# Editing a minibinder against an ArsR/SmtB family transcription factor

A histidine on one of the target's strands marked the binding site, with a pair of tyrosines next in the chain and a serine-rich helix nearby. The target was an ArsR/SmtB family transcription factor from Paenibacillus massiliensis, possibly a single domain of it. All structures and binding effects here were model predictions, and experiments might show otherwise.

Target sequence: MRTPTIPDTSTLNLTTVFNALGDPIRMKIAHCLASSGEKNCSAFEVGHISKSTLSHHIKILREAGVIQPRIEGKQHYYSIRKKDLNHRFPGILDLIIAEGGEEK

Starting binder, 81 residues: SEEKRRARALAEDMLAELEGASDAQADRIMELFFDLAWDLGVEVDDFYEALEELFGKLPSRRGRRNMRRAREIYERERARQ

Modelled complex:
């Protein structure tokens, strides 16, 4: 089974990152990962959304370079790309942590 | 085994989401479930085996159409390893 492709750090684009975070569910996922570290995909508790909808949101975050996969044995985890995001866009992770958990 | 049980559960969830879906929606749902199998650490072969078993119990025109698309996606994913 292939590991999904993620963008190189040098190709991270702020507009793409903002578009990926411009959804309440994706912001909630990003906040959860930024605040708690790594999570297996099954641990994302995002309410009543279908599994296909969750898969869609994960793909958008991954392809934008916000999150990265890691394999440990048979376990697959996601984490925020903290080092890369802080390097390219100082302050963005602090904003996600401070504001990203707010429900409407 | 635990691995096969997880694969079966995922296949059952996919079938549930396919209910009432248009052909275009069904194709997208199936693509996203194959992606989700990787995200959850479910082996694609186990997932497809479970799909074959479950689709075999649902002999309908839409079920056979969806199974053909699932087989196409599966073969593509196997080839990308």
């Amino acid at each position: 089974m292939r590991t999904p492709t993620i963008p190189d750090t040098s190709t991270l684009n702020l507009t793409t990152v903002f578009n990926a975070l411009g959804d309440p569910i994706r912001m909630k996922i990003a906040h959860c990962l930024a605040s708690s570290g790594e999570k297996n995909c099954s641990a994302f508790e995002v309410g009543h959304i279908s599994k296909s909808t969750l898969s869609h949101h994960i793909k958008i975050l991954r392809e934008a370079g916000v999150i990265q996969p890691r394999i440990e044995g048979k376990q697959h985890y996601y984490s925020i790309r903290k080092k890369d995001l802080n390097h390219r866009f100082p302050g963005i992770l602090d904003l996600i942590i401070a504001e990203g958990g707010e429900e409407k | 085994s635990e691995e096969k049980r997880r694969a079966r559960a995922l296949a059952e969830d996919m079938l549930a989401e396919l209910e009432g879906a248009s052909d275009a929606q069904a194709d997208r749902i199936m693509e996203l479930f194959f992606d989700l199998a990787w995200d959850l650490g479910v082996e694609v072969d186990d997932f497809y085996e479970a799909l074959e078993e479950l689709f075999g119990k649902l002999p309908s025109r839409r079920g056979r159409r969806n199974m053909r698309r699932a087989r196409e996606i599966y073969e593509r994913e196997r080839a990308r390893q």

The binder's second helix ran from the target's helical K51, S52, S55 and H56 to that strand histidine, H76, with its first helix also meeting K51 and S52. Each variant was made from the parent sequence, the best design up to that point, and compared with it.

## 1. L36M/G41P

The binder's L36, in helix 2, packed against target K51 and S55, while its loop residue G41 grazed target K74 and H76. In the L36M/G41P variant, predicted binding was far weaker than in the parent sequence, and no reliable complex emerged. Methionine is more flexible than leucine and proline restricts the backbone, so either could have disturbed the fit.

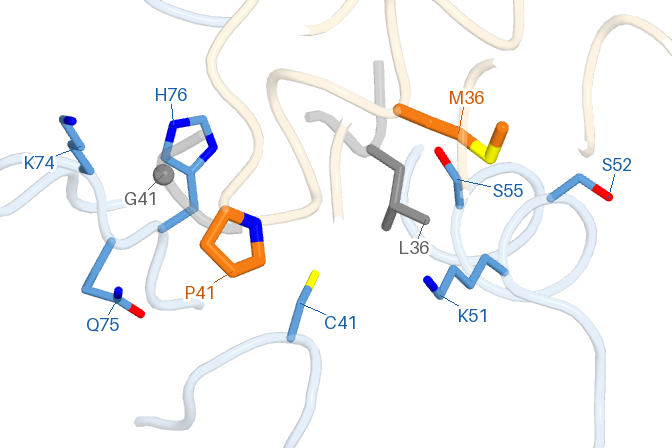
L36M/G41P near target K51, S55, K74 and H76, with old side chains in gray, new ones in orange and target residues in blue. These views use one predicted model apiece and draw its polar contacts as dashes; the text counts only contacts that most of the models share.

## 2. L36M

This variant changed only L36, the leucine resting on target K51 and S55. The predicted binding outlook was strongly negative, again without a dependable pose. The methionine was thus enough to do the damage, perhaps because a slender, mobile chain filled this space less well than leucine.

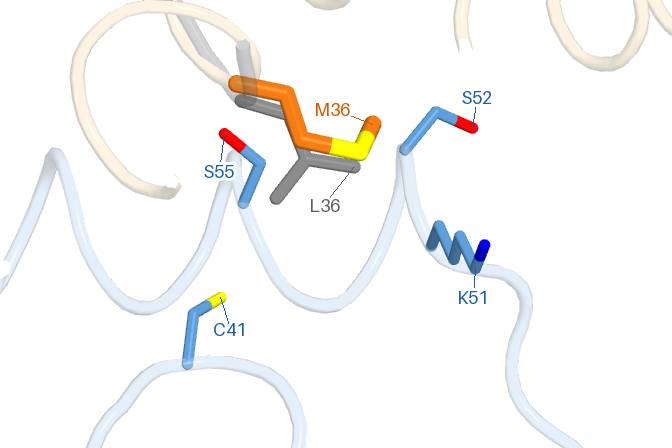
L36M beside target C41, K51, S52 and S55.

## 3. R28E/L32N

In binder helix 2, R28 hydrogen-bonded to target H56. L32 packed on target S52, S55 and H56, and its backbone bonded to S55. With R28E/L32N, the binder was predicted to hold the target more avidly, and both edits were carried forward.

E28 only brushed H56. N32 kept the packing on S52 and S55 and the backbone bond, and added hydrogen bonds to the side chain and backbone of S52. An amide plausibly suited these serines better than leucine, although neither edit was tested alone.

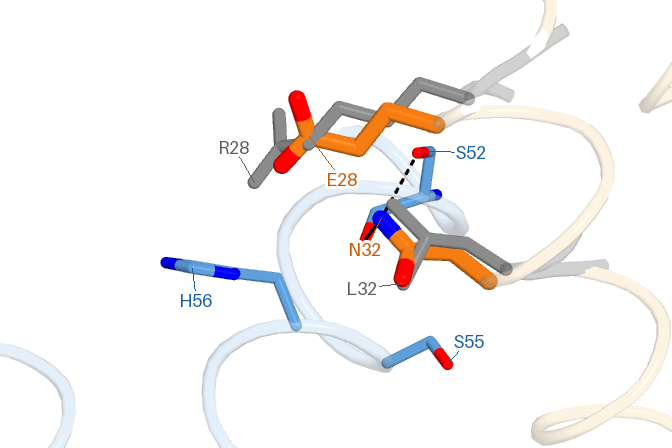
R28E/L32N beside target S52, S55 and H56.

## 4. I29S/V42Q

The binder's I29 packed on target S52 from helix 2, whereas V42, in the loop, had no lasting target contact. The computed outcome for engagement was a large loss. S29 scarcely reached S52, and Q42 found no partner. Lost packing at 29 was a possible cause, but the glutamine could also have unsettled the loop.

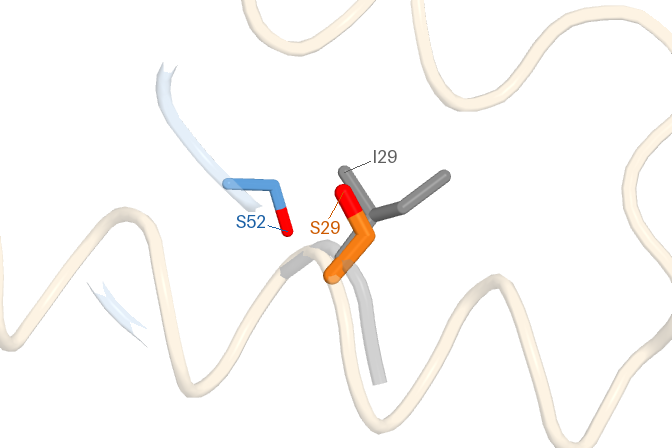
I29S beside target S52.

## 5. L36V/V42D

These edits replaced the binder's L36, which lay on target K51 and S55, and its V42, which stayed clear of the target. The modelled verdict was strongly destabilizing for binding, with no trustworthy pose. Valine is shorter than leucine and less suited to helices, which may have mattered, though the new charge at 42 could not be excluded.

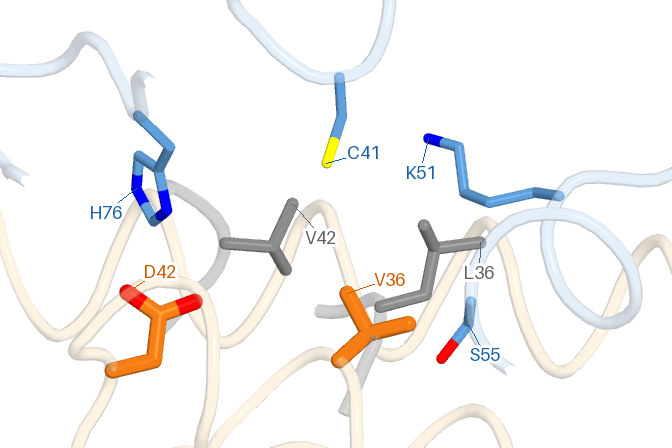
L36V/V42D with target C41, K51, S55 and H76.

## 6. F33W/D39V

In helix 2, the binder's F33 packed on target K51 and S52, and D39 lay against target Y78 and hydrogen-bonded to it. This variant's association with the target was predicted to be much weaker than the parent's, and its placement was uncertain. Tryptophan may have crowded the target helix, or valine may have fitted poorly beside the tyrosine.

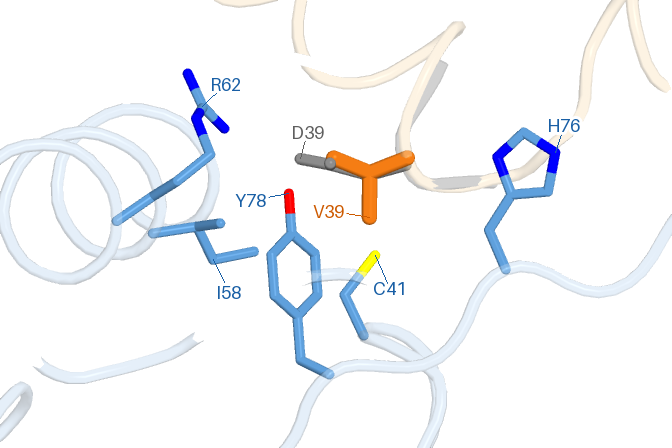
D39V laid onto the parent's pose, near target I58, R62, H76 and Y78.

## 7. E28I/N32G

The binder's E28 skimmed target H56, while N32 packed on and hydrogen-bonded to target S52 and S55. The computed outlook for binding was sharply negative.

I28 made no stable contact, and G32 retained only the backbone bond to S55. Binder W38 lost its packing on target T3 and I71. New links from binder D35 to target K59 and from the L36 backbone to target S55 did not compensate. Glycine removed the amide and probably loosened the helix, though the isoleucine may have contributed.

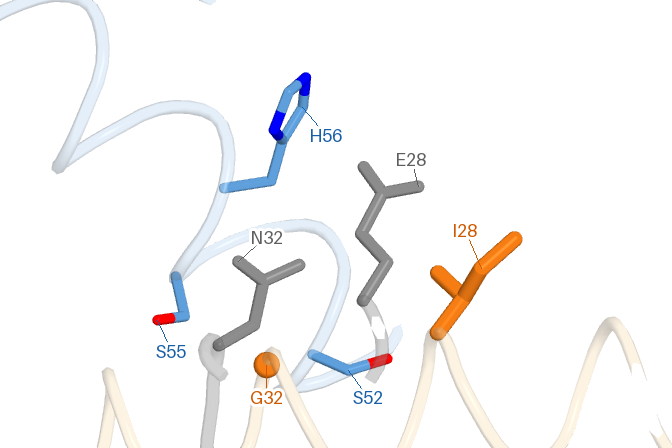
E28I/N32G beside target S52, S55 and H56.

## 8. D39E/E43L

The binder's D39 packed on and bonded to target Y78, and the loop residue E43 had no steady partner. With D39E/E43L, the binder was expected to bind far less avidly.

E39 left Y78 for a salt bridge with target R62, and L43 remained unengaged. Binder E17 gained packing on target S50, but N32 lost its packing on target S55, and W38 came off target P69 and I71. The longer acid may have shifted the helix, although its effect was not separated from that of E43L.

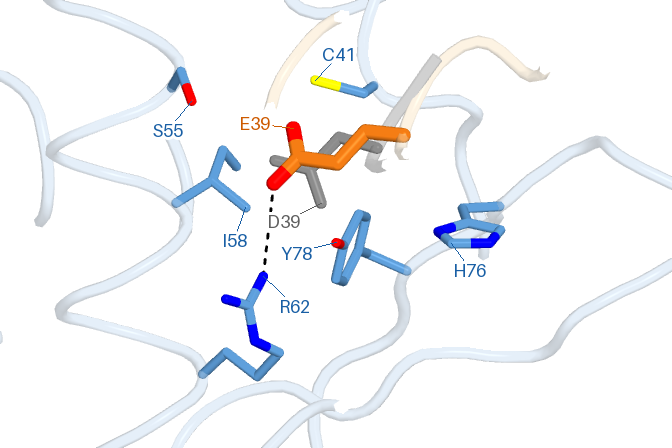
D39E near target R62, H76 and Y78.

## 9. E43R

This edit reversed the charge of the binder's E43, which made no persistent target contact. The predicted outcome for engagement was a loss. R43 made no persistent contact either, so the contacts did not explain the result.

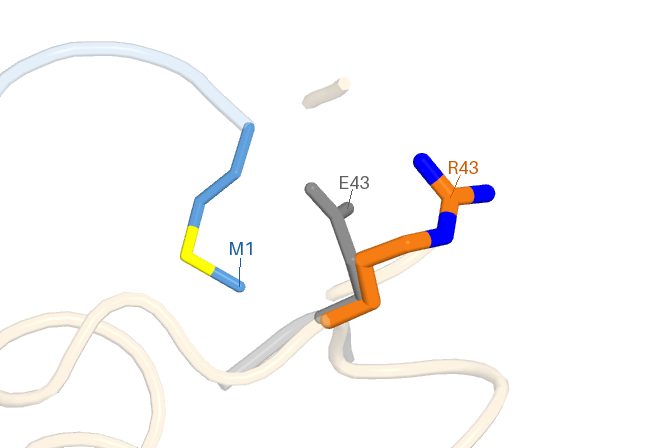
E43R near target M1.

## 10. L36F/G41A

The binder's L36 sat on target K51 and S55, and G41 lightly touched target K74 and H76. The computed verdict was roughly neutral for binding, and the parent sequence was retained.

F36 kept the leucine's partners and also reached target C41 and L54, while A41 packed on H76. Binder N32 lost its packing on S55. Position 36 apparently had room for a ring, at least alongside G41A, but wider contact brought no net benefit.

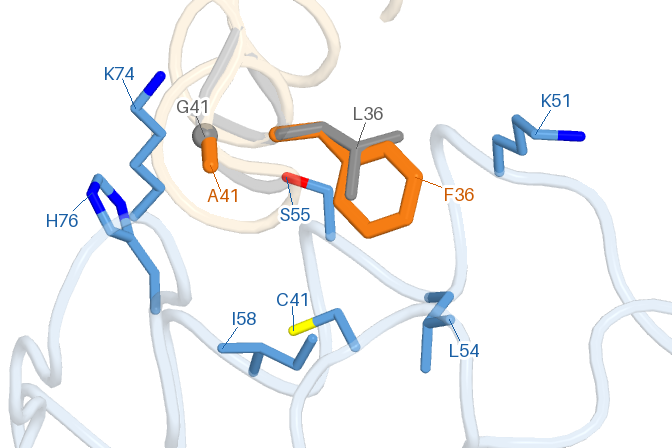
L36F/G41A among target C41, K51, L54, S55 and H76.

## 11. E17Q

From helix 1, the binder's E17 hydrogen-bonded to the backbone of target K51 and S52 and packed on S52. In the E17Q variant, modelled binding was far weaker than in the parent sequence, and no convincing pose was found. Glutamine preserves size but removes charge. Backbone NH groups at the start of a helix favor a carboxylate, so E17 probably capped the target's helix in a way the amide could not.

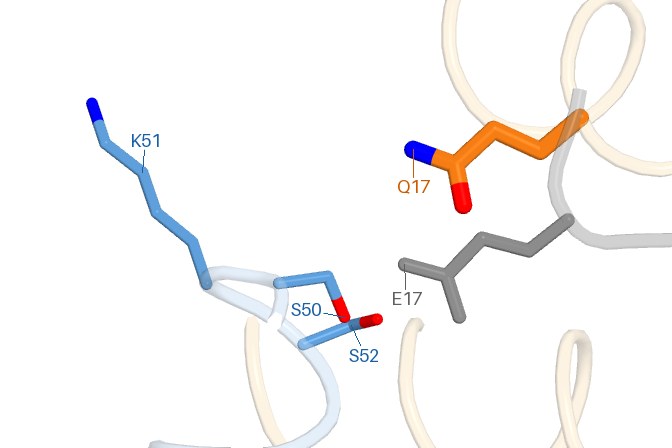
E17Q beside target S50, K51 and S52.

## 12. D39L

The binder's D39 rested against target Y78 and hydrogen-bonded to it. The predicted binding outlook for D39L was positive, and the edit joined the parent sequence.

L39 gave up the hydrogen bond but packed on both target Y77 and Y78. Binder W38 gained a hydrogen bond to target H76, and E17 gained one to target S50. W38 also left target R2, and binder E3 lost its salt bridge to target K74. Nonpolar packing on the tyrosines seemed to be worth more than the aspartate's polar link.

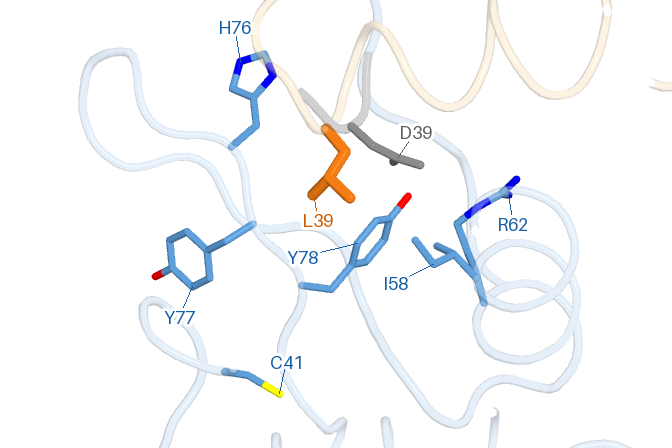
D39L beside target H76, Y77 and Y78.

## 13. D13Y/L36T

Both edited binder residues touched target K51: D13, in helix 1, through packing and a salt bridge, and L36 through packing that extended to target S55. With these edits, the binder was predicted to bind much less avidly and had no well-defined pose. Tyrosine could not pair with the lysine's charge, and threonine offered less nonpolar surface than leucine. Either could have been responsible.

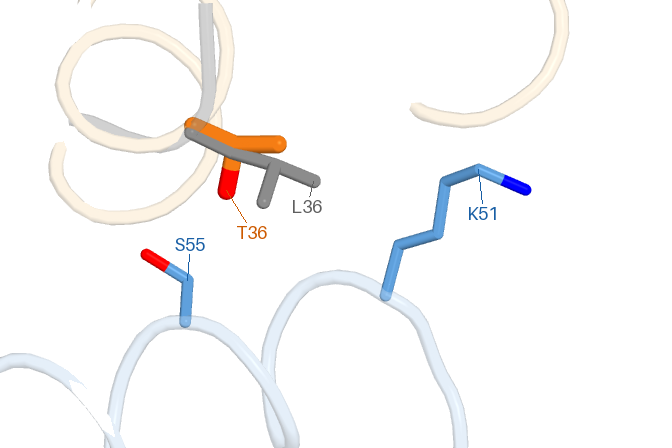
L36T laid onto the parent's pose, beside target K51 and S55.

## 14. D35N/L39I

In helix 2, the binder's D35 grazed target S55 and K59, and L39 packed on target Y77 and Y78. The modelled outcome for engagement was a severe loss, leaving no reliable complex. The variant removed a negative charge near K59 and moved the branch of side chain 39 closer to the backbone. Their effects could not be separated.

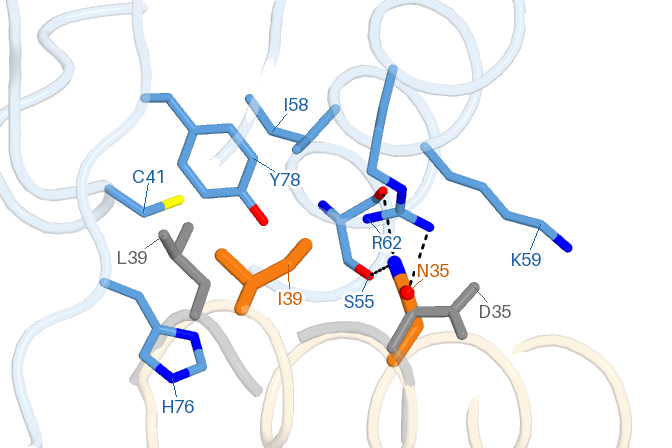
D35N/L39I near target S55, K59, R62 and Y78.

## 15. L39E

Here glutamate replaced the binder's L39, which lay on target Y77 and Y78. The predicted verdict was heavily destabilizing for binding.

E39 formed a salt bridge with target R62, bonded to Y78 while still packing on it, and linked its backbone to target H76. Binder E3 and E77 regained salt bridges to target K74 and R2, respectively. However, packing on Y77 disappeared, as did that of binder N32 on target S55 and W38 on target M1 and T3. As with D39E/E43L, reaching R62 coincided with poorer packing nearby, suggesting that the salt bridge cost more than it returned.

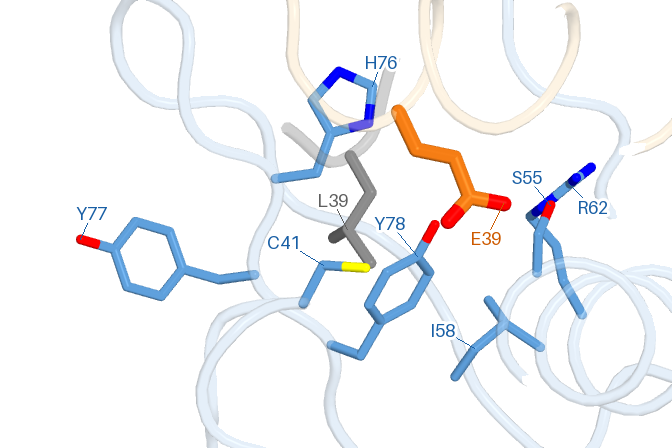
L39E among target R62, H76, Y77 and Y78.

## 16. W38I

The binder's W38, in helix 2, nestled among target M1, T3, P4, P69, I71, H76, Y77 and Y78, and hydrogen-bonded to H76. In the W38I variant, computed binding was far weaker than in the parent sequence.

I38 reached only P4. Binder L39 lost its packing on Y77, and N32 its packing on target S55, while salt bridges formed from binder E3 to target K74 and from D35 to target R2. The broad indole ring had apparently tied together the target's N-terminus and strands, a span too wide for isoleucine.

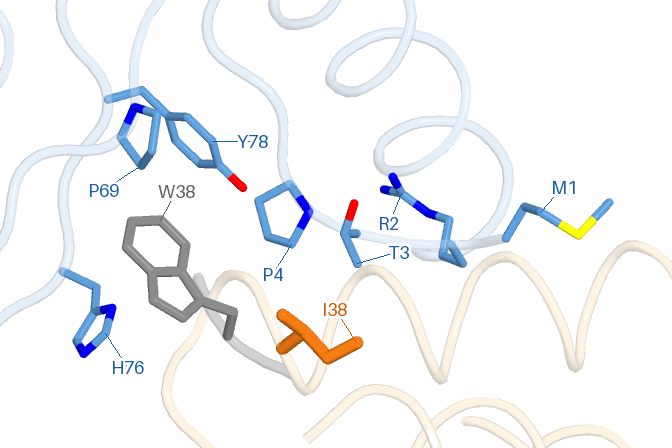
W38I near target M1, T3, P4, P69, H76 and Y78.

## 17. N32S/Q81N

The binder's N32 packed on target S52, S55 and H56, bonding to the S52 backbone and, through its own backbone, to S55. The binder's terminal Q81 brushed target M1 and R2. The predicted binding outlook was negative.

S32 kept those hydrogen bonds but packed only on S52, and binder E17 lost its bond to target S50. N81 touched as lightly as Q81 had. The serine's shorter reach was the likelier cause, though it was not isolated.

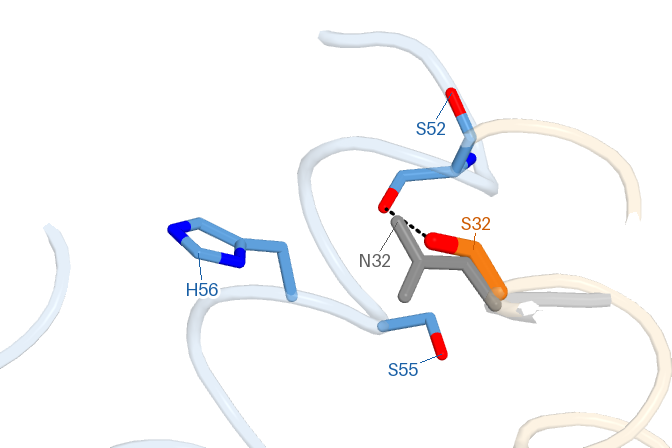
N32S beside target S52, S55 and H56.

## 18. D35S

The binder's D35 made only glancing contact with target S55 and K59. With D35S, the binder was expected to bind less avidly. S35 was similarly peripheral, grazing target S55 and R62. The contacts explained little, but the aspartate may have been attracted to nearby positive charges without a steady salt bridge.

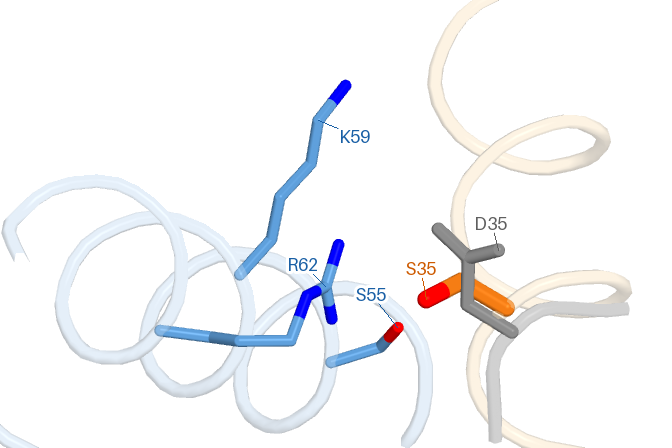
D35S near target S55, K59 and R62.

## 19. L40E/G41S

The binder's L40, at the end of helix 2, had no stable target contact in this parent, and G41 just touched target H76. The predicted outcome for engagement was an improvement, and both edits were kept.

S41 hydrogen-bonded to the backbone of target K74 and H76, and E40 lightly touched target K51. Binder Q81 gained a bond to the backbone of target M1. The serine plausibly fastened the loop to exposed backbone, while the glutamate may have added attraction to K51. Neither was tested alone.

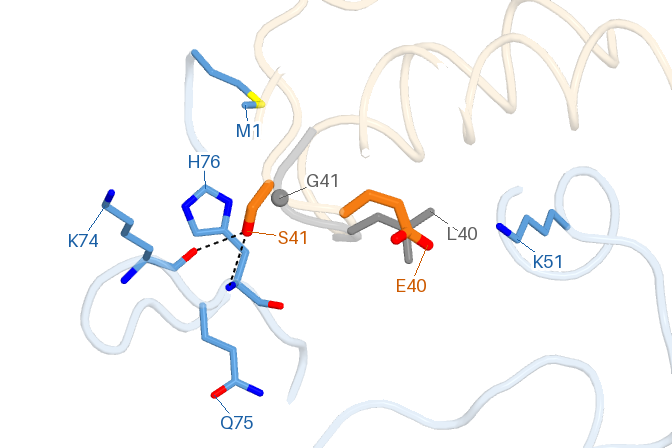
L40E/G41S near target M1, K51, K74 and H76.

## What the predictions favored

The best design carried R28E/L32N/D39L/L40E/G41S. It had a confidently modelled interface and was predicted to bind far better than the starting design.

Final sequence: SEEKRRARALAEDMLAELEGASDAQADEIMENFFDLAWLESVEVDDFYEALEELFGKLPSRRGRRNMRRAREIYERERARQ

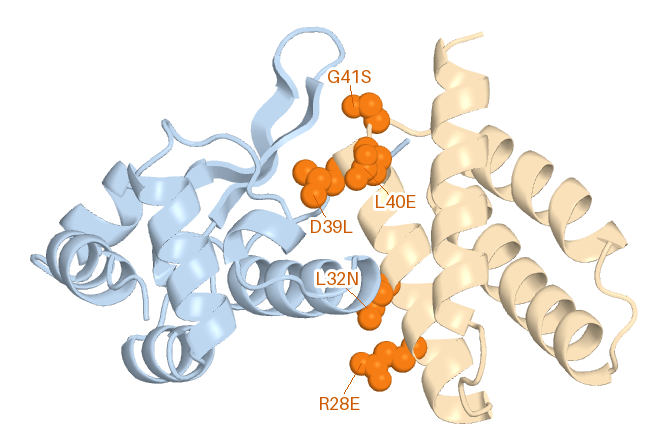
The final complex, with the target in pale blue, the binder in pale orange and side chains that differ from the start as orange spheres.

At the target's strands and N-terminus, the predictions favored a broad aromatic at binder position 38 and leucine at 39, against target Y77 and Y78. Serine at 41, introduced with glutamate at 40, supplied hydrogen bonds to the backbone of target K74 and H76.

At the target's helix, they favored a carboxylate at binder position 17 and leucine at 36, where phenylalanine was tolerated alongside G41A. Asparagine at 32, introduced with glutamate at 28, combined packing with hydrogen bonding to the target's serines. Binder D13, I29 and F33 also held target K51 or S52, though each was edited only in combination. The acids at binder positions 35 and 43 were preferred to serine and arginine, respectively, despite their sparse contacts.

The edits to avoid, by these predictions, were neutralizing binder E17, shrinking W38, and placing methionine at 36 or glutamate at 39. Variants with short side chains at 32 or 36, or β-branched ones at 39, also fared poorly, always with a second edit present. New salt bridges did not make up for lost packing around the tryptophan.